The target is a DUF6881 domain-containing protein from Paraburkholderia.

Target sequence: MRVSDKPGKADGEQKMDEAFQPIYIDVAWTHDFEAEPIRLVSQLDNQRYEVRKLEFFRDGRVGYADGLKSAMGTQLGELPVPPLIEINSDAQFDARIIESTLFNQLWSKHAFGPEA

Starting nanobody, numbered sequentially along its chain: QVQLQESGGGLVQPGGSLRLSCAASGRTSNILSMSWFRQAPGKEREFVATAQWSSDSTFYADSVQGRFTVSRDNAKNTVYLQMNSLKPEDTAVYYCAILESPRKLLLYRYWGQGTQVTVSS

The predicted pose of the binder on its target:
Amino acid sequence: MRVSDKPGKADGEQKMDEAFQPIYIDVAWTHDFEAEPIRLVSQLDNQRYEVRKLEFFRDGRVGYADGLKSAMGTQLGELPVPPLIEINSDAQFDARIIESTLFNQLWSKHAFGPEA
Amino acid sequence: QVQLQESGGGLVQPGGSLRLSCAASGRTSNILSMSWFRQAPGKEREFVATAQWSSDSTFYADSVQGRFTVSRDNAKNTVYLQMNSLKPEDTAVYYCAILESPRKLLLYRYWGQGTQVTVSS
């Protein structure tokens, strides 16, 4: 069951047709769970939905997703990502905005490949 | 499908103590953390404390550090908030919330209905 309305799922919700300013975020998550990511890095659209995502795990595995392909069980979130101030109010998390160049470097290293 | 039931709220004098409980029922197998939030009239909901499942890790908002203690009982799917040295500023509705697996980065998907804590002379 979806808890949010997704762009493009409804009867033709429109996207911005001009350049928009994607937001890139890097979220550190402090925990002791072996199977959960310790760092989540996302590109958000203008409605704060994830459009590309990397998940970094304690053992060095890296998951990714972009809506067409994925690895390591990583999936794009189905809800808008909250504002950073809301994320950071929870002491488990430490979130920051990062530059597109850093995101693209991480993406190229971990998700971009001949098949990927 | 998780339901959360808070209890233990009430009226207490400044300096007093209360212990809140929150029991989770339904599909509880995916709980990673259970957390407390609070919302005072006219203010945004704010984080109070969290207990991570399967470890002894706890996290607190600065405003309650040293006064509040969060704990859990995994067998009962219950989280507790021991509130000591209560101040009028602690007056709020207290909510319990569950953090599940980040397959969808939805920090807190399930919330209780809240329990009122009032700290007043």
């Amino acid at each position: 069951m979806r808890v949010s309305d997704k762009p493009g799922k409804a009867d033709g919700e429109q996207k911005m047709d001009e350049a928009f300013q994607p937001i890139y975020i890097d979220v550190a998550w402090t925990h002791d769970f072996e199977a959960e990511p310790i760092r989540l890095v996302s590109q958000l659209d203008n409605q704060r939905y994830e459009v590309r995502k990397l998940e970094f795990f304690r053992d060095g595995r890296v998951g990714y997703a972009d809506g067409l392909k994925s690895a390591m069980g990583t999936q794009l979130g189905e809800l808008p990502v909250p504002p950073l101030i809301e994320i950071n109010s929870d002491a488990q998390f430490d979130a920051r905005i990062i530059e597109s160049t850093l995101f693209n470097q991480l993406w190229s290293k971990h998700a971009f490949g001949p098949e990927a | 499908q998780v339901q959360l039931q808070e209890s233990g709220g009430g009226l207490v004098q400044p300096g007093g103590s209360l212990r809140l409980s929150c029991a989770a029922s339904g599909r509880t197998s995916n709980i990673l953390s259970m957390s407390w939030f609070r919302q005072a009239p006219g203010k945004e909901r704010e984080f109070v404390a969290t207990a991570q499942w399967s470890s002894d890790s706890t996290f607190y908002a600065d405003s309650v550090q040293g006064r509040f203690t969060v704990s859990r009982d995994n067998a009962k799917n219950t989280v507790y908030l021991q509130m000591n040295s209560l101040k009028p500023e602690d007056t709020a509705v207290y909510y319990c919330a569950i953090l599940e697996s980040p397959r969808k980065l939805l920090l807190y998907r399930y919330w209780g209905q809240g329990t009122q804590v009032t700290v007043s002379s």

All structures and binding changes here are computed predictions, not laboratory measurements.

What happens when the starting nanobody takes Q52M in CDR2 and L105F in CDR3?

Result: The pair is predicted to weaken binding. Binder Q52 hydrogen-bonds to the target's Q92 and T30 backbone; methionine keeps the packing on target H31 and F33 but makes neither bond. F105 finds target L79, and binder S55 bonds to target D32. These gains may not repay the lost polar contacts, and the starting design remains the parent.

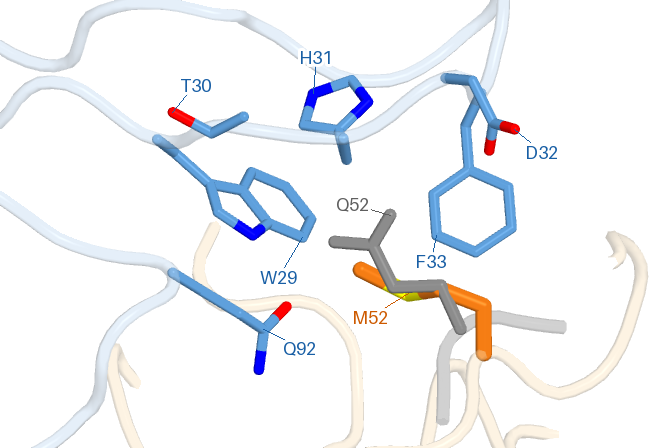
Q52M near target T30, H31, F33 and Q92, with the old side chain gray, the new one orange and target residues blue. Here and below, any dashes link polar atoms that lie close in one sampled model; only those that persist from model to model count as bonds in the text.

How do two CDR3 phenylalanines, P102F and L106F, fare?

Result: This variant comes out ahead in the prediction and becomes the parent. Where proline touched only target W29, F102 spreads across the hydrophobic strand residues V27, W29, L40 and F93. L106 had no steady contact, whereas F106 lies against target E50, G77, L79, V81 and P82. Binder K104 also pairs its backbone with that of target E78. Both rings plausibly bury greasy surface, though their shares cannot be separated.

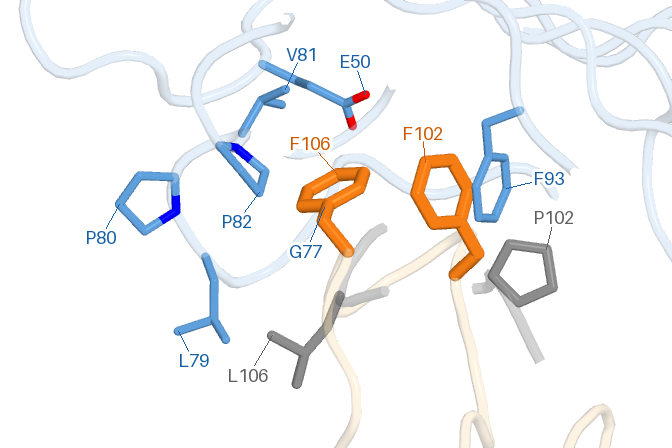
P102F and L106F with target E50, G77, L79, P80, V81, P82 and F93.

What about F102L with its CDR3 neighbour R103Y?

Result: The variant ranks lower. Leucine loses the ring's hold on the target's strands. The parent's R103 packs on target P37 and F57, bonds through its backbone to K53 and forms a salt bridge with E55; tyrosine makes no lasting contact. The binder shifts and loses its backbone pairing with target E78, suggesting that one or both old residues hold the loop in place.

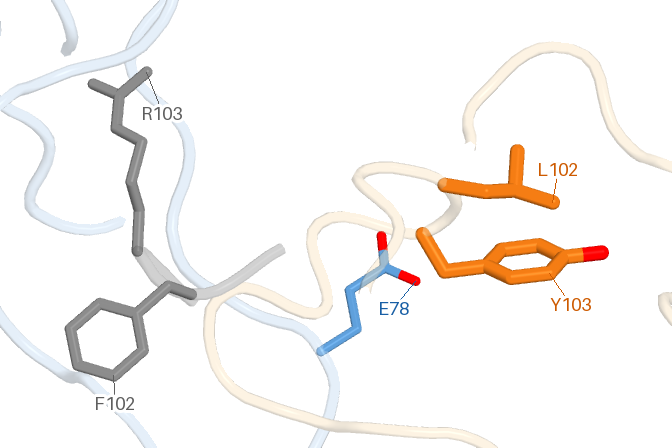
R103Y and F102L near target E78, with the old binder laid onto the new pose.

Suppose CDR3 takes R103F and Y108R instead?

Result: Predicted binding is much weaker, and no reliable pose emerges. Phenylalanine cannot replace R103's salt bridge to target E55, and the parent's Y108 hydrogen-bonds to target D90 and Q92. Arginine might seem a match for D90, but its geometry differs from tyrosine's. Either substitution could be responsible.

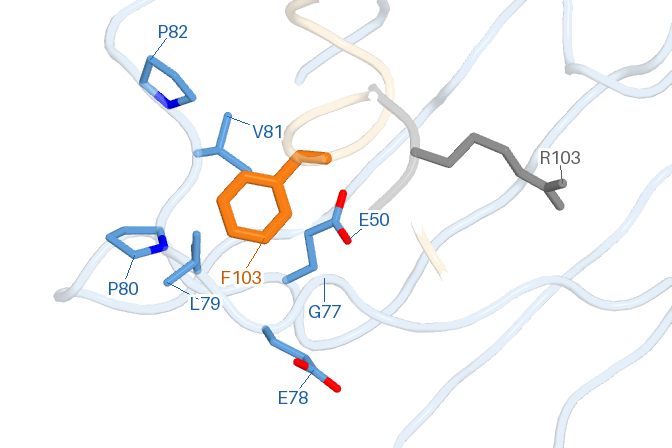
R103F with target E50 and the stretch from G77 to P82.

What does S54M do in CDR2?

Result: It is predicted to be neutral, and the parent is kept. Serine and methionine both only graze target F33, so the longer side chain apparently finds little to bury.

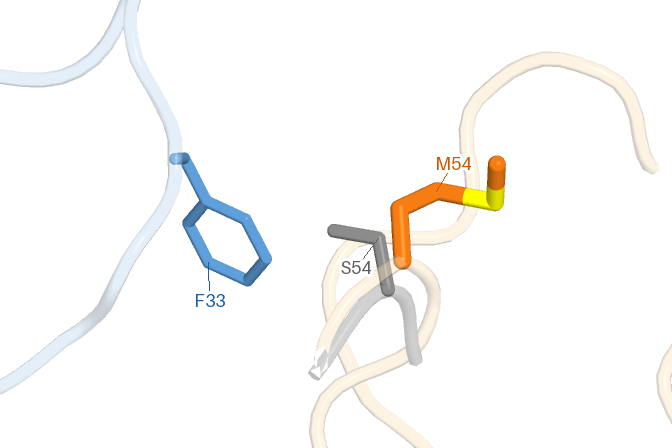
S54M beside target F33.

How does F102L fare when paired with K104Y?

Result: This CDR3 pair comes out behind in the prediction. L102 touches target W29 and P37 but gives up V27, L40 and F93. Y104 rests on target L79, without lysine's packing and backbone pairing at E78. The binder shifts, F106 reaches target I87 and F93, and R103 loses its bonds to target K53 and E55. The loop's contacts seem to depend on one another.

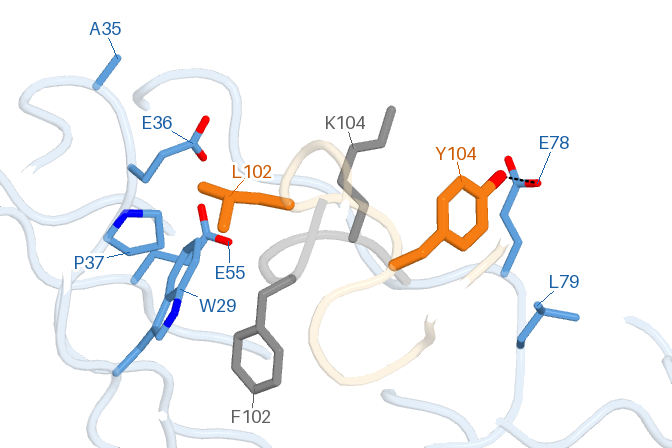
F102L and K104Y near target W29, P37, E55, E78 and L79, with the old binder laid onto the new pose.

And R103Q alone?

Result: The substitution is predicted to be deleterious. Glutamine is polar but shorter and uncharged, and it merely brushes target E78 in place of arginine's contacts with P37, K53, E55 and F57. The pose moves, and binder F102 leaves target V27, W29 and L40. Although binder L105 and F106 pick up some of that surface, this single change suggests that R103 positions its neighbours as well as supplying a charge.

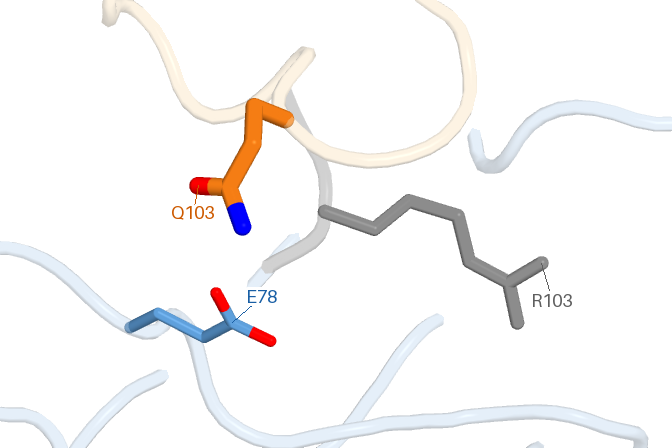
R103Q near target E78, with the old binder laid onto the new pose.

What follows from F59A in CDR2 together with F102H in CDR3?

Result: The variant ranks far lower and has no trustworthy pose. In the parent, F59 lies on target T30, A91 and Q92, while F102 covers the hydrophobic strands. Histidine keeps a ring but is more polar, which may suit that patch poorly; this pair alone cannot assign the blame.

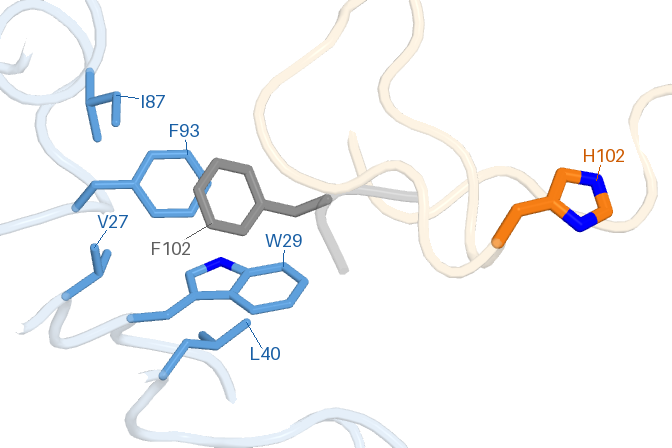
F102H near target V27, W29, L40, I87 and F93, with the variant laid onto the parent's pose.

What if two CDR3 leucines become charged, through L105E and L107R?

Result: Together they are predicted to strengthen binding, and the variant becomes the parent. Both positions still touch target L79, though 105 no longer packs on E78. R107 adds a hydrogen bond to the backbone of target P80. Arginine can lay its long stem on a hydrophobic residue while its tip reaches a carbonyl, which may explain the gain, but neither substitution is tested alone.

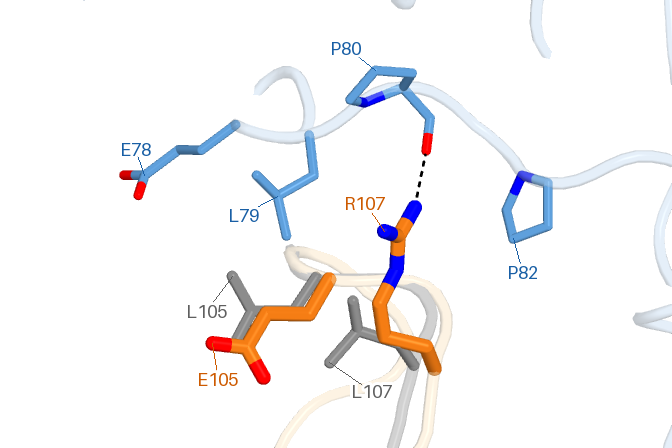
L107R and L105E with target E78, L79, P80 and P82.

What does F59A do by itself in this parent?

Result: It ranks higher and is carried forward. Alanine gives up the ring's packing on target T30 and Q92 and hardly reaches A91. Binder Q52 trades its bonds to target T30 and Q92 for one to the D32 backbone, while binder S57 packs on target D32 and K104 on target E78. Removing bulk perhaps lets CDR2 settle differently. This also points to F102H as the likelier problem in the earlier pair, although the parent has changed since.

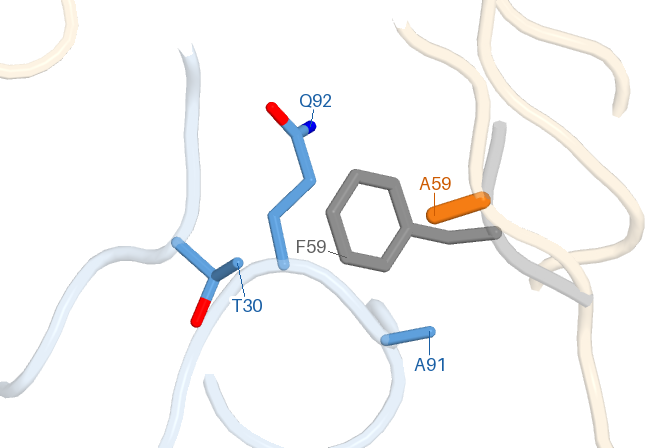
F59A with target T30, A91 and Q92.

How does another hydrophobic residue, F106I, do in CDR3?

Result: It is predicted to weaken binding sharply. Isoleucine retains target V81 and P82 and reaches I87, but leaves E50, G77, L79 and P80. Binder K104 loses its backbone pairing with target E78, and new contacts from binder S101 and R103 to target E36 do not appear to compensate. A branched side chain seems a poor stand-in for the broad, flat ring.

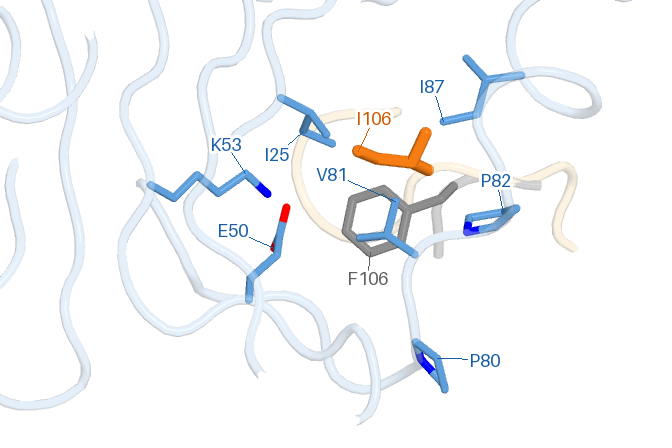
F106I among target I25, E50, K53, P80, V81, P82 and I87.

What comes of L32F in CDR1 with K104R in CDR3?

Result: The pair comes out far behind in the prediction. F32 touches the same target residues as leucine: W29, F33 and E36. R104 gains a salt bridge to target E78 and bonds to K53 and Q75, but forfeits the backbone pairing with E78 and L79. Binder Q52 and S57 also lose their hold on target D32, and F102 leaves L40. The lost pairing may matter more than the new bonds, or the larger residue 32 may displace its neighbours.

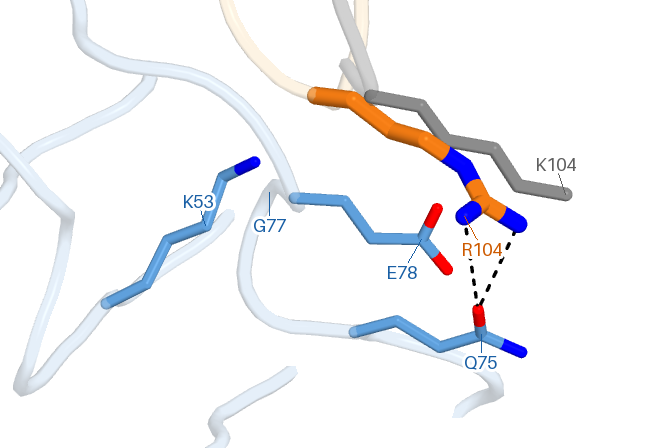
K104R with target K53, Q75, G77 and E78.

How about asparagine in both CDR1 and CDR3, as L32N and R103N?

Result: Predicted binding drops steeply, with no dependable pose. Asparagine at 32 offers a polar amide where leucine met the rings of target W29 and F33. At 103 it lacks the reach and charge for target E55, consistent with the other replacements of this arginine.

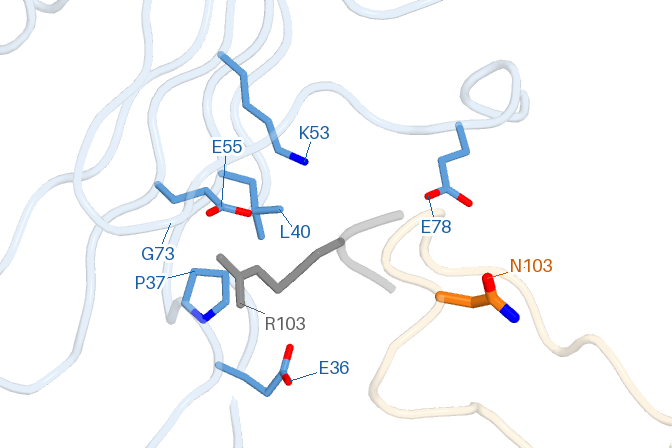
R103N near target P37, K53, E55 and E78, with the variant laid onto the parent's pose.

What does the added hydroxyl of F106Y do?

Result: The variant ranks much lower. Tyrosine hydrogen-bonds to target S42 and E50 and packs on L40, keeping V81 and P82 but leaving G77, L79 and P80. Satisfying the hydroxyl may draw the ring away from that loop, so extra hydrogen bonds need not mean a better fit.

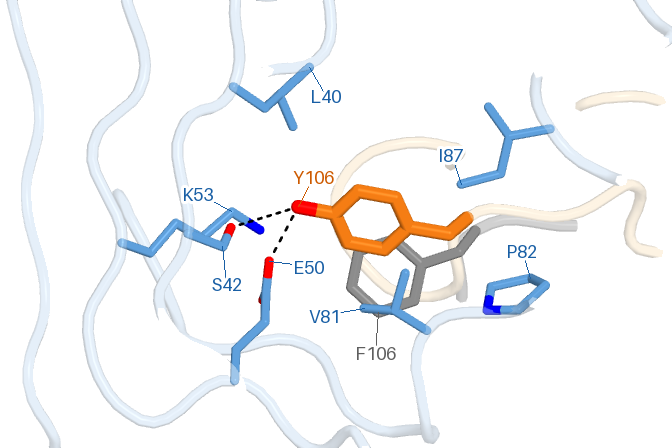
F106Y among target L40, S42, E50, K53, V81, P82 and I87.

What happens with K104Y and F106D in CDR3?

Result: The combination is predicted to be strongly deleterious, and the binder has no well-defined pose. In the parent, both positions engage the target loop around L79. Aspartate would put a negative charge on a largely hydrophobic site beside target E50, a plausible cause, though Y104 may contribute.

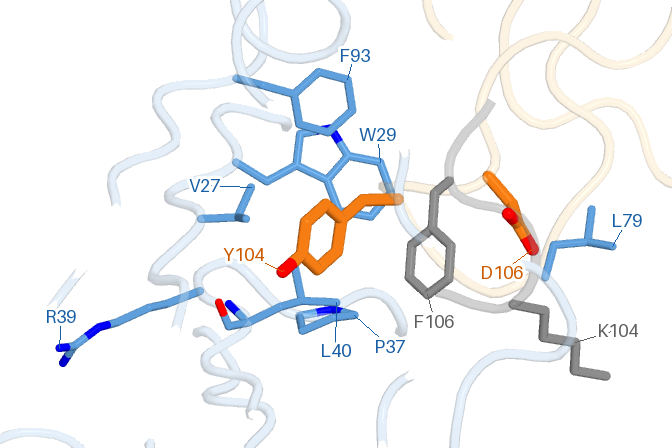
K104Y and F106D near target V27, W29, P37, L40, L79 and F93, with the variant laid onto the parent's pose.

How does a different kind of ring, F106P, fare?

Result: It falls far behind the parent in the prediction. Proline reaches only target V81 and P82, and binder K104 stops packing on target E78. Like isoleucine and tyrosine, it loses target G77, L79 and P80, suggesting that covering this stretch is central to phenylalanine's role.

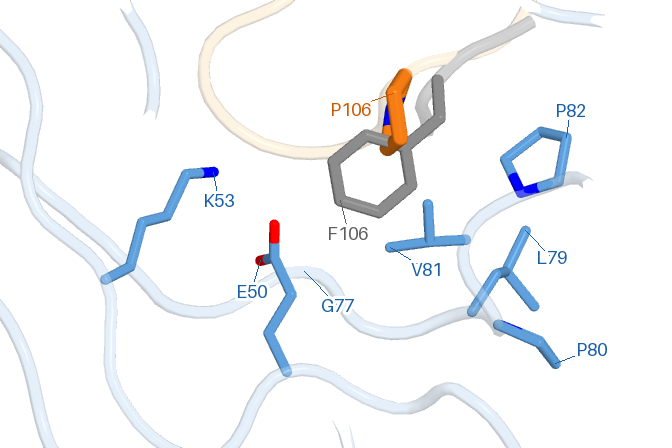
F106P with target E50, K53, G77, L79, P80, V81 and P82.

What about L32A in CDR1 with S57T in CDR2?

Result: These substitutions are predicted to weaken binding greatly. Alanine keeps target W29 but no longer reaches F33 or E36. T57 hydrogen-bonds to target D32, and binder Q52 regains its bonds to target T30 and Q92, while F106 loses target P80. Reduced packing at binder position 32 is a reasonable suspect, but it is not isolated.

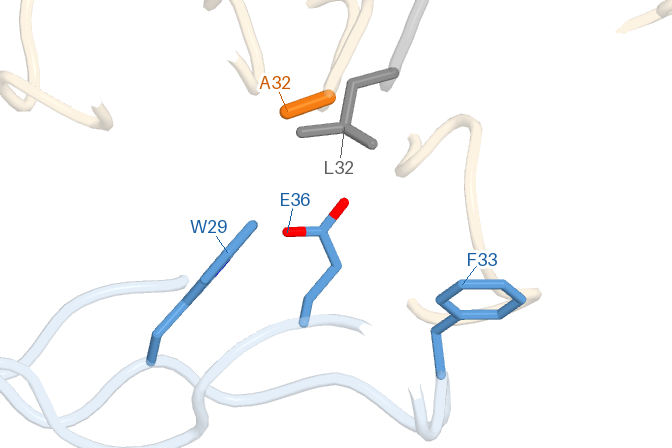
L32A with target W29, F33 and E36.

Suppose CDR1 takes L32G and CDR2 takes W53F?

Result: The variant ranks far lower, and its placement on the target is uncertain. Glycine removes the side chain that met target W29, F33 and E36, and may loosen CDR1. Binder W53 only skims target F33 in the parent, though it could support the nanobody's own loop structure.

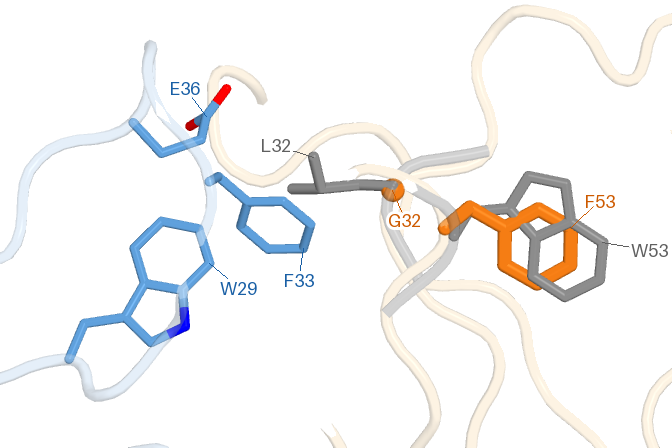
L32G and W53F near target W29, F33 and E36, with the variant laid onto the parent's pose.

What do L99I and E105R do in CDR3?

Result: Predicted binding is much weaker. Where L99 only grazed target W29, isoleucine packs on F93. R105 keeps target L79 and replaces a like-charge approach to E78 with a salt bridge. Binder S33 gains a bond to target Q92, while binder S57 loses target D32 and R103 loses target F57. These mostly attractive changes do not explain so large a fall.

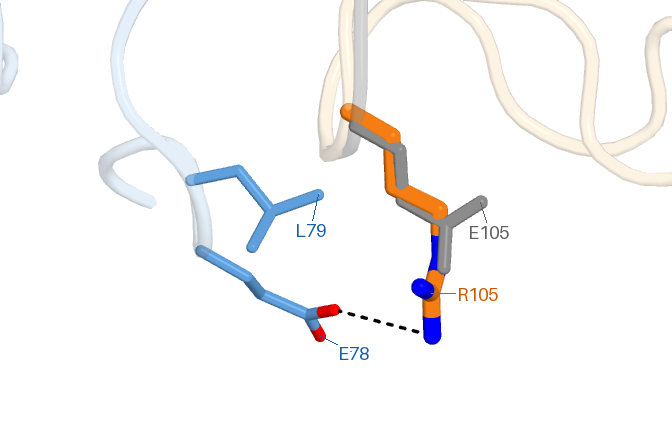
E105R with target E78 and L79.

The best design overall is the parent carrying F59A, P102F, L105E, L106F and L107R. It ranks far higher than the starting nanobody, and its interface is predicted with confidence.

Final sequence: QVQLQESGGGLVQPGGSLRLSCAASGRTSNILSMSWFRQAPGKEREFVATAQWSSDSTAYADSVQGRFTVSRDNAKNTVYLQMNSLKPEDTAVYYCAILESFRKEFRYRYWGQGTQVTVSS

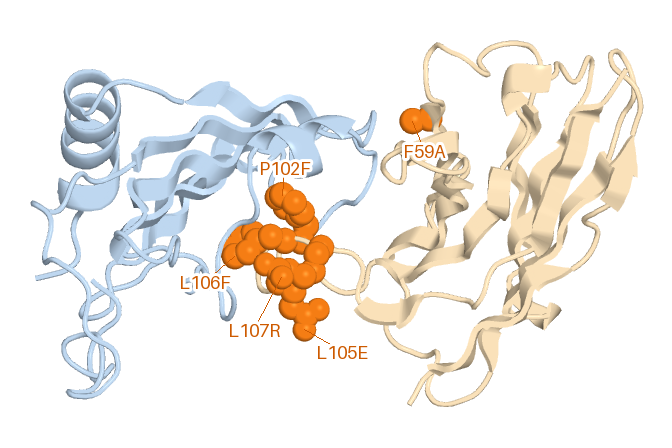
The final complex, with the target pale blue, the binder pale orange and the side chains that differ from the start as orange spheres.

The predictions favor an interface carried mainly by CDR3. Binder position 102 suits a large, nonpolar ring on target V27, W29, L40, I87 and F93. Position 106 suits phenylalanine, lying along target G77 and L79 to P82. Between them, R103 supplies the length and positive charge to meet target E55, and K104 pairs its backbone with target E78 and L79. Arginine at 107, introduced alongside E105, reaches the target's P80 backbone, and Y108 bonds to target D90 and Q92.

Outside CDR3, the favored design keeps leucine at 32 against target W29 and F33, although every replacement there came with a second substitution. It also keeps polar Q52 beside the target's D32 backbone and framework F47 on target S89, D90 and A91. Alanine is preferred to phenylalanine at 59, and 54 tolerates serine or methionine.

The predictions argue against removing the charge at 103, using a smaller or more polar residue at 102, or changing the ring at 106 even by a hydroxyl. They also caution against designing for one new salt bridge or hydrogen bond when it costs the packing and backbone pairing that appear to seat CDR3.